Target, a TscA-family type II antitoxin from Mammaliicoccus: MNGEERVILTEVVEILEAVVEDKRETYTLVTEFNGDKTFLKVDREKQLESSIEWAINHIEGNIDLGIKK

Starting antibody Fv: VH: QVQLVQSGAEVKKPGSSVKVSCKASGGIFRAFAIGWVRQAPGQGLEWVGSVRPALGTANYARKFQGRVTITADKSSNIAYMELTSLRFEDTAVYYCARGNAVLNISTLTVKWTRMAVWGQGTTVTVSS VL: QSALTQPPSASGSPGQSVTISCTGTYNDVGDLEFVSWYQQHAGKVPKLMIFEDDERASGVPDRFSGSKSGNTASLTVSGLQAEDEADYYCSSVLDDNGIIVFGGGTKLTVL

The two are predicted to dock like this:
Amino acid sequence: MNGEERVILTEVVEILEAVVEDKRETYTLVTEFNGDKTFLKVDREKQLESSIEWAINHIEGNIDLGIKK
Amino acid sequence: QVQLVQSGAEVKKPGSSVKVSCKASGGIFRAFAIGWVRQAPGQGLEWVGSVRPALGTANYARKFQGRVTITADKSSNIAYMELTSLRFEDTAVYYCARGNAVLNISTLTVKWTRMAVWGQGTTVTVSS
Amino acid sequence: QSALTQPPSASGSPGQSVTISCTGTYNDVGDLEFVSWYQQHAGKVPKLMIFEDDERASGVPDRFSGSKSGNTASLTVSGLQAEDEADYYCSSVLDDNGIIVFGGGTKLTVL
């Protein structure tokens, strides 16, 4: 595992731990389309789901896993 | 239950350096950003910089770039702020505070904000 | 010379409402993001009151509310009580580098 891949995975772990530790009922998620930001209020279930999707997309967008379906 | 406990007061001469510590207890240390905020006597709050302990990356306010170093030791759960070339104007109370992540799920980026837990403050006096 | 401008003082009588503004000062300060408001009583550490523009921190009464439009944020304190007398600071996250800035502070006096 090279240093660049290690940084990406370290950040994924950081963010997943941060979301697990931040126990609230309402969260702000940011979405963006053509530079226009939307600030969504979501519950914890949606926050956790979105953080998992964030993590998957961050890994797949920056690391070639070589996985085929 | 989460606490930030800072090192004791310091008296320093102009031109010297100071290193303030901030020990975190409770929660997972690497899951937060640690920010540093100072307040000179009779003045407002001023952000100095912050560190993400997991990555070891730090960001600094432009005013302090080149004079400040903010670090974190994950093994001891201690963050540090070192300020060099001290001046009389650096006399202030220095606070550490803990920030939380906000996600942008479209650009896959993160910002750290919301300082809900603060240390008790460390008075640094620069006097000749 | 803060990048965020607040009025230096504000006042109201018990039971009234007061609004404190927080506005980007320089033309390269864009829209404010993730505005937080902190209360500081004399000699005490700052306390988070509002975060992410309009969310109340735990244990903060609902008479404290936040709002934001463009480069201006507002803290409204309704039903003023003597204990609300304190300094109030806004903060915003500037840009994608995670740079945080504080307003100059507003001393709120309850008459």

The site spanned an acidic helix carrying target Glu11, Glu14, Glu17 and Glu21, a second helix bearing Trp54, and strands presenting Val30, Glu32, Lys37 and Lys41. The long heavy-chain CDR-H3 paired with the backbone at target Val30, while light-chain carboxylates met the lysines. Residues are numbered sequentially along each chain. Nothing was assayed; every structure and every effect on binding was predicted by a model.

## Round 1

The substitutions were heavy-chain Ser106→Pro, Leu108→Val, Lys111→Pro and Arg114→Tyr. Ser106 had hydrogen-bonded to the target's Glu32 backbone, Leu108 lay against its Trp54 and Asn57, Lys111 sat near its Lys37, and Arg114 paired with its Asp22.

Predicted affinity fell sharply relative to the starting design. The complex could not be modelled reliably; the prolines may have distorted CDR-H3.

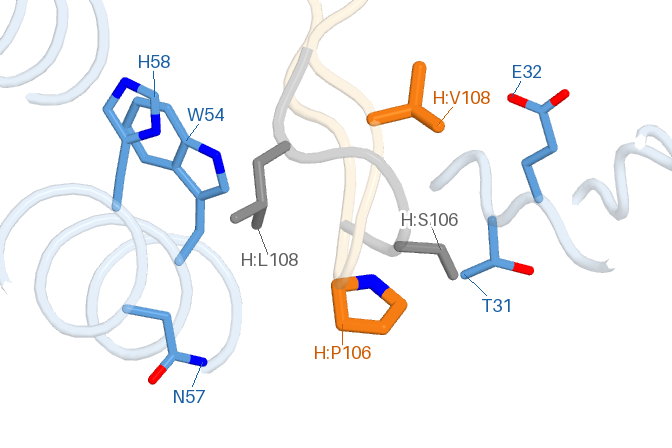
Heavy-chain Ser106→Pro and Leu108→Val by target Glu32 and Trp54, with old side chains gray, new ones orange and target residues blue. Each close-up shows one of several predicted models, with close polar atoms joined by dashes; only those that persist from model to model count as bonds in the text.

## Round 2

Heavy-chain Ala31→Met, Ile105→Glu and Ser106→Thr came with light-chain Phe34→Pro. Ala31 had touched target Glu17 and Ala18, Ile105 and Ser106 followed the target strand from Val30 to Glu32, and Phe34 covered target Val30 and Phe39.

These likely made a much looser binder, again without a dependable pose. Losing hydrophobic cover over the strands was a possible cause, and the starting design remained the current lead.

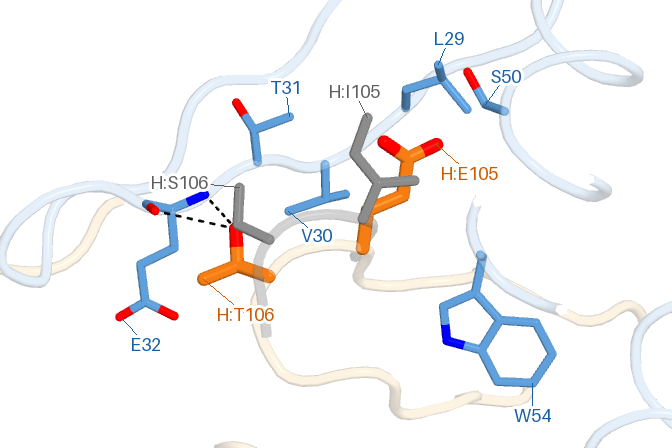
Heavy-chain Ile105→Glu and Ser106→Thr beside target Val30, Thr31 and Glu32.

## Round 3

Heavy-chain Ala31→Phe, Lys111→Tyr and Arg114→Trp accompanied light-chain Asp96→Glu. Ala31 rested on the acidic helix and Asp96 had no lasting contact. Lys111 and Arg114 faced like charges in target Lys37 and Arg24, although Arg114 also paired with target Asp22.

The variant was the better predicted binder and became the current lead. Phe31 touched target Glu17, Tyr111 reached target Val30, Trp114 lay against target Arg24, and heavy-chain Arg98 gained a salt bridge to target Glu21. Replacing repelled charges with aromatic rings plausibly helped, though no substitution was isolated.

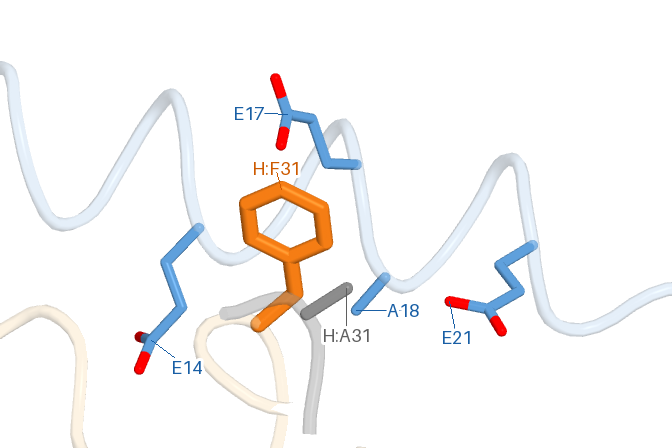
Heavy-chain Ala31→Phe near target Glu17 and Ala18.

## Round 4

This round combined heavy-chain Arg30→His, Thr107→Arg and Leu108→Gly. Arg30 now lacked a steady partner, Thr107 touched target Glu32, and Leu108 covered target Trp54 and Asn57.

Predicted binding worsened greatly, and the current lead stood. Arg107 formed a salt bridge with target Glu32, but Gly108 offered target Trp54 only a backbone hydrogen bond. The added ion pair apparently could not repay the lost packing.

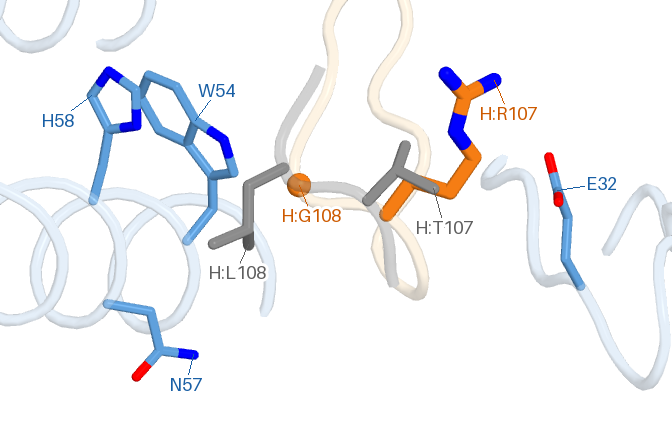
Heavy-chain Leu108→Gly and Thr107→Arg with target Glu32, Trp54 and Asn57.

## Round 5

Heavy-chain Leu55→Tyr and Asn104→Ser joined light-chain Phe51→Tyr. On the target, Leu55 had touched Thr10 and Glu11, Asn104 hydrogen-bonded to Glu32, and Phe51 met Arg24.

Computed affinity dropped far below the current lead's. Tyr51 kept its contact and Tyr55 hydrogen-bonded to target Glu11, but Ser104 no longer reached target Glu32. Heavy-chain Arg52 also released target Glu14, suggesting that the larger ring at 55 had disturbed its neighbour.

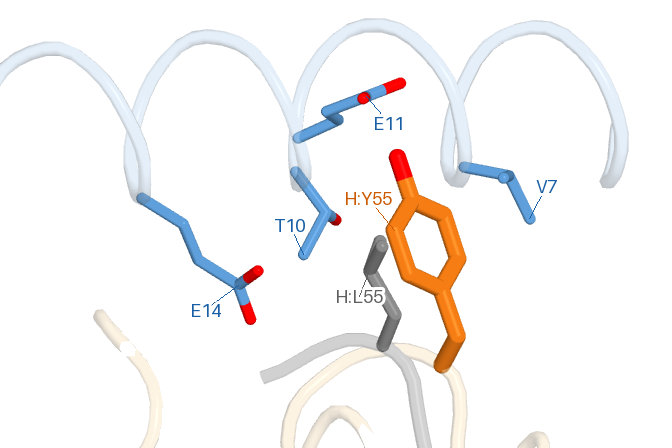
Heavy-chain Leu55→Tyr against target Val7, Thr10 and Glu11.

## Round 6

Heavy-chain Phe32→Tyr was paired with the light-chain reversion Glu96→Asp. Phe32 lay on target Ala18 and Glu21; Glu96 had no stable contact.

The predicted binding was neither appreciably tighter nor looser, so the current lead was kept. Tyr32 still touched target Ala18 and hydrogen-bonded to target Glu21, a bond that may merely have replaced one with water.

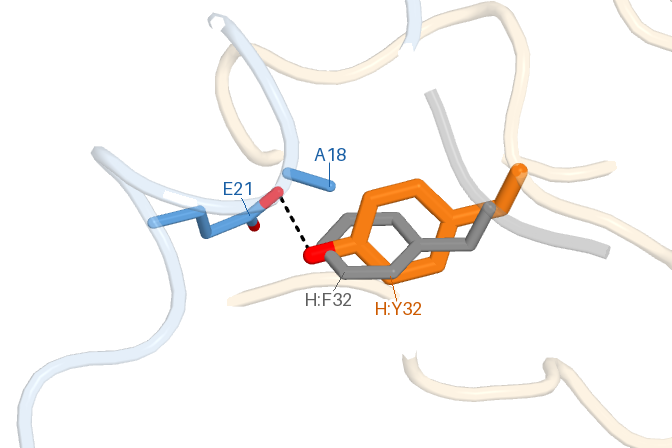
Heavy-chain Phe32→Tyr beside target Ala18 and Glu21.

## Round 7

The substitutions were heavy-chain Phe31→Ala, Phe32→His and Ala101→Pro. The phenylalanines had lain along target Glu17, Ala18 and Glu21, while Ala101 made no steady contact.

The model preferred the variant, which became the current lead. Ala31, His32 and Pro101 all met target Ala18, and His32 hydrogen-bonded to target Glu21. Compact side chains probably fitted more closely around the small alanine, and proline may have steadied CDR-H3.

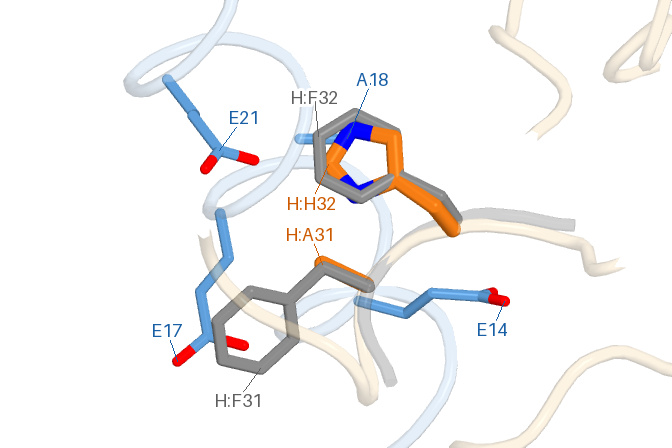
Heavy-chain Phe31→Ala and Phe32→His near target Glu17, Ala18 and Glu21.

## Round 8

Heavy-chain Arg30→Lys, Ile105→Arg and Ser106→Gly came with light-chain Glu55→Asp. Arg30 and Glu55 had paired with target Glu17 and Lys41, respectively, while Ile105 and Ser106 lined the target strand.

Modelled binding deteriorated badly, leaving the current lead in place. Lys30 and Asp55 kept their salt bridges. Arg105 paired with target Glu53 but approached the like charge of target Lys46, Gly106 only grazed the strand, and heavy-chain Leu103 lost its backbone bond to target Val30. The strand pairing had probably loosened.

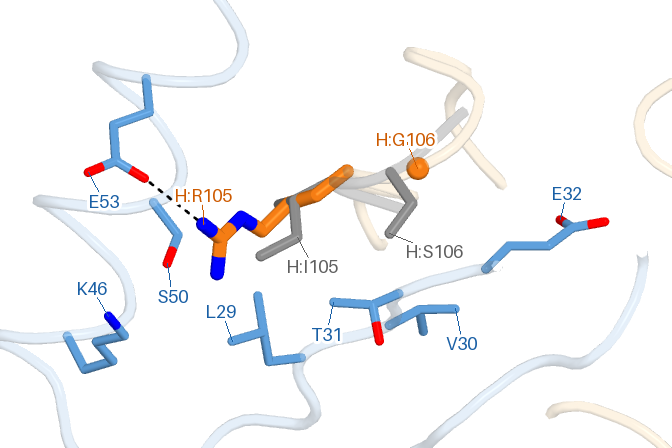
Heavy-chain Ile105→Arg and Ser106→Gly among target Val30, Glu32, Lys46 and Glu53.

## Round 9

This round made heavy-chain Gly27→Gln, Leu103→Arg, Leu108→Asp and Tyr111→Trp. On the target, Gly27 had skimmed Glu21, Leu103 nestled among Ile15, Ser51 and Trp54, Leu108 covered Trp54, and Tyr111 touched Val30.

Predicted affinity fell steeply, and the variant was dropped. Arg103 hydrogen-bonded to target Gln47, Ser50 and Ser51, and Asp108 to target Trp54 and His58. Trp111 met target Lys37, which lost its salt bridge to light-chain Glu33. Desolvating charges at a largely hydrophobic patch likely cost more than the new bonds returned.

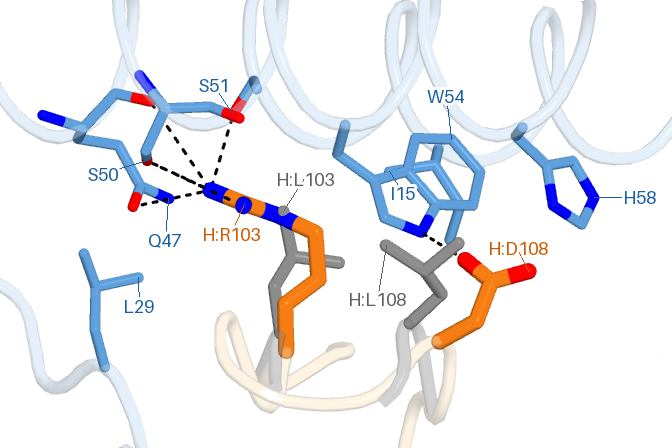
Heavy-chain Leu103→Arg and Leu108→Asp around target Ile15, Ser51, Trp54 and His58.

## Round 10

Heavy-chain Ser106→Leu and Thr107→Asn replaced residues touching target Glu32, with Ser106 hydrogen-bonded to its backbone.

The pair likely gave a looser binder than the current lead, which was retained. Asn107 hydrogen-bonded to target Glu32, but Leu106 only rested on target Thr31. Losing serine's backbone contact may have outweighed the new bond.

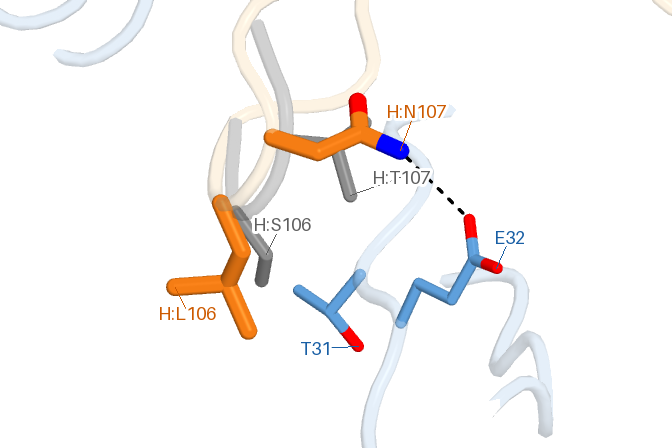
Heavy-chain Ser106→Leu and Thr107→Asn beside target Thr31 and Glu32.

## Round 11

Heavy-chain Gly99→Leu and Asn100→Pro altered the base of CDR-H3, where neither residue had held the target steadily.

Of the two designs, the variant was predicted to bind better, and it became the current lead. Leu99 made no lasting contact and Pro100 just brushed target Asp22, to which heavy-chain His32 now hydrogen-bonded. Direct contacts explained little; the loop may have been stiffened in a useful shape.

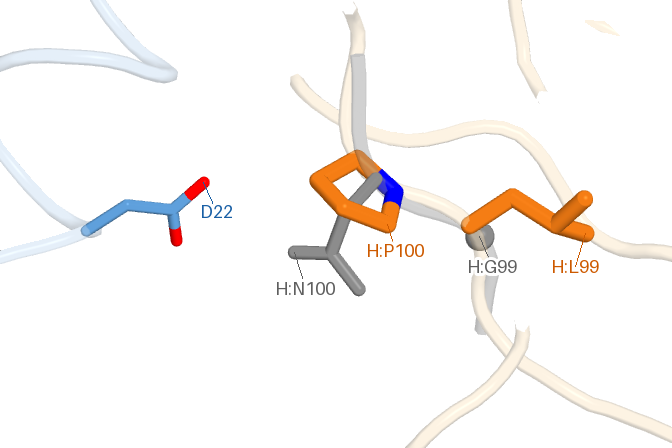
Heavy-chain Asn100→Pro and Gly99→Leu near target Asp22.

## Round 12

The substitutions were heavy-chain Arg30→Ser and His32→Phe. Arg30 had paired with target Glu17, and His32 touched target Ala18 and hydrogen-bonded to target Asp22.

Computed binding held about level, and the current lead stayed. Ser30 scarcely reached the helix, while Phe32 and heavy-chain Ile28 settled against target Glu21. The polar contacts were apparently either minor or offset by this packing.

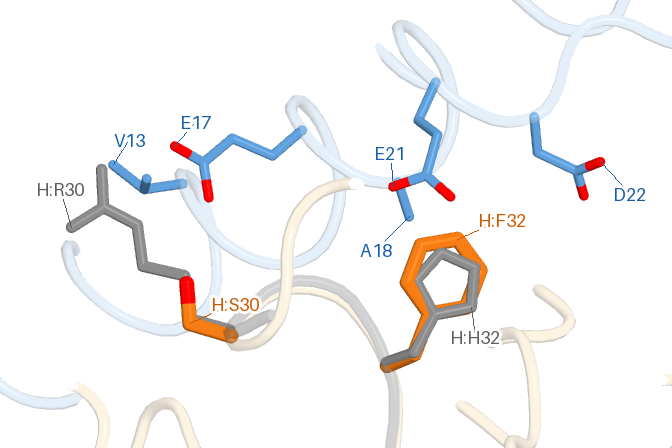
Heavy-chain His32→Phe and Arg30→Ser along target Glu17, Ala18, Glu21 and Asp22.

## Round 13

Heavy-chain Arg30→Lys, Pro100→Val and Leu108→Met came together. On the target, Arg30 had paired with Glu17, Pro100 skirted Asp22, and Leu108 both covered Trp54 and made a backbone hydrogen bond to it.

Predicted affinity declined, so the current lead was unchanged. Lys30 kept the salt bridge, Met108 packed without the backbone bond, and heavy-chain His32 released target Asp22. Greater loop flexibility with Val100 and Met108 was one possible explanation.

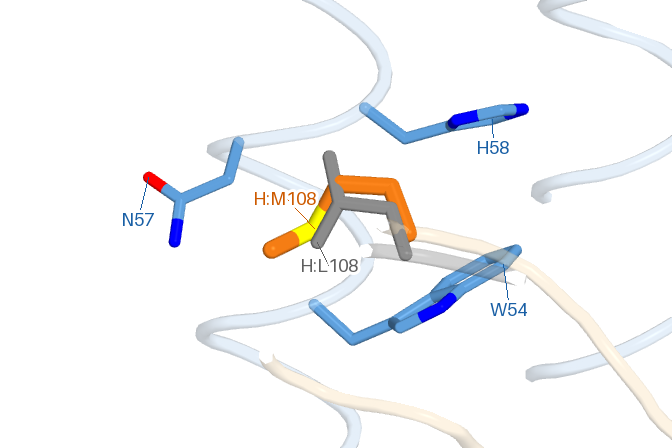
Heavy-chain Leu108→Met against target Trp54, Asn57 and His58.

## Round 14

This round introduced heavy-chain Arg52→Gly, Arg98→Lys and Leu103→Ile. Arg52 had bridged target Glu11 and Glu14, Arg98 paired with target Glu21, and Leu103 touched target Ile15, Ser51 and Trp54.

The result was expected to bind far more loosely and was set aside. Neither Gly52 nor Lys98 formed a salt bridge, and Ile103 lost target Ile15. Leaving the acidic helix without these counter-charges probably contributed.

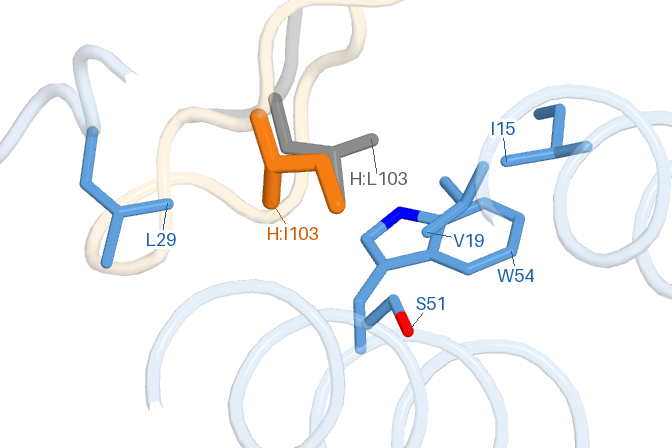
Heavy-chain Leu103→Ile among target Ile15, Ser51 and Trp54.

## Round 15

The substitutions were heavy-chain Gly27→Leu, Ile105→Trp and Tyr111→Asn. On the target, Gly27 had grazed Glu21, Ile105 lay on Leu29 and Thr31, and Tyr111 spanned Val30 and Lys37.

The current lead was by far the better predicted binder. Leu27 reached target Glu21, but Trp105 turned toward target Ser50 and Glu53, and Asn111 made no steady contact. Lost packing on the strands was a likely cause.

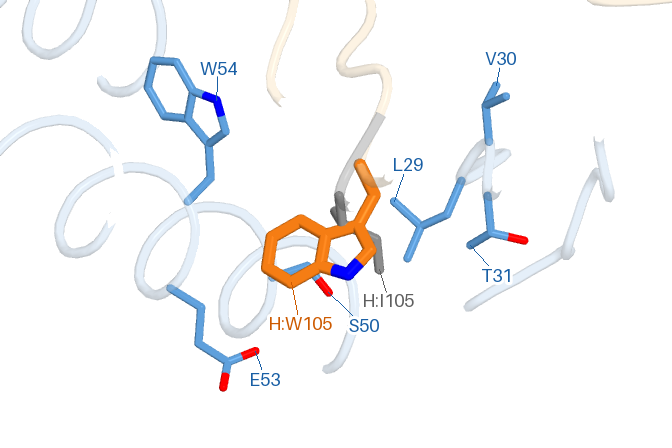
Heavy-chain Ile105→Trp with target Leu29, Thr31, Ser50 and Glu53.

## What the predictions favored

The best design came from round 11 and was predicted to bind far better than the start, with a confidently modelled interface. It carried heavy-chain His32, Leu99, Pro100, Pro101, Tyr111 and Trp114, plus light-chain Glu96.

Final sequence: VH: QVQLVQSGAEVKKPGSSVKVSCKASGGIFRAHAIGWVRQAPGQGLEWVGSVRPALGTANYARKFQGRVTITADKSSNIAYMELTSLRFEDTAVYYCARLPPVLNISTLTVYWTWMAVWGQGTTVTVSS VL: QSALTQPPSASGSPGQSVTISCTGTYNDVGDLEFVSWYQQHAGKVPKLMIFEDDERASGVPDRFSGSKSGNTASLTVSGLQAEDEADYYCSSVLDENGIIVFGGGTKLTVL

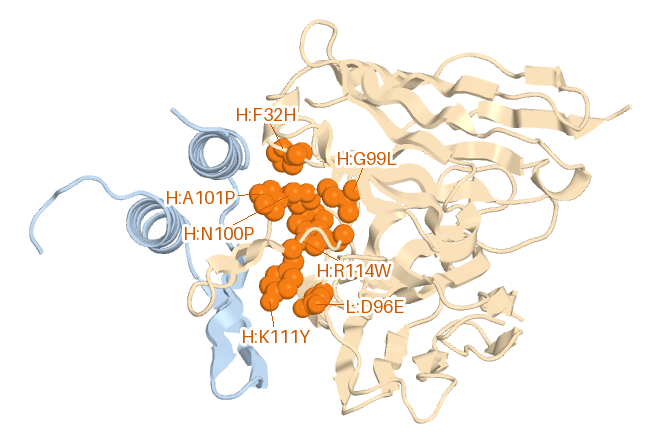
The final complex, with the target pale blue, the binder pale orange and side chains differing from the start as orange spheres.

Because substitutions came in groups, individual preferences remained inferences. The predictions favored a heavy-chain CDR-H3 paired with the target backbone at Val30, with leucines at 103 and 108 against target Trp54, isoleucine at 105 on the strand, and Asn104 and Ser106 hydrogen-bonded to target Glu32. Aromatic rings at heavy-chain 111 and 114 suited the surroundings of target Lys37 and Arg24. Heavy-chain Arg52 and Arg98 complemented the acidic helix, and light-chain Glu33, Asp54 and Glu55 the target's lysines. Heavy-chain positions 30 and 32 were more tolerant.

The modelled designs did well with prolines at heavy-chain 100 and 101, but poorly with prolines at 106 and 111. Above all, the predictions argued against trading the hydrophobic packing of CDR-H3 for charges or glycine, even when new hydrogen bonds or salt bridges appeared.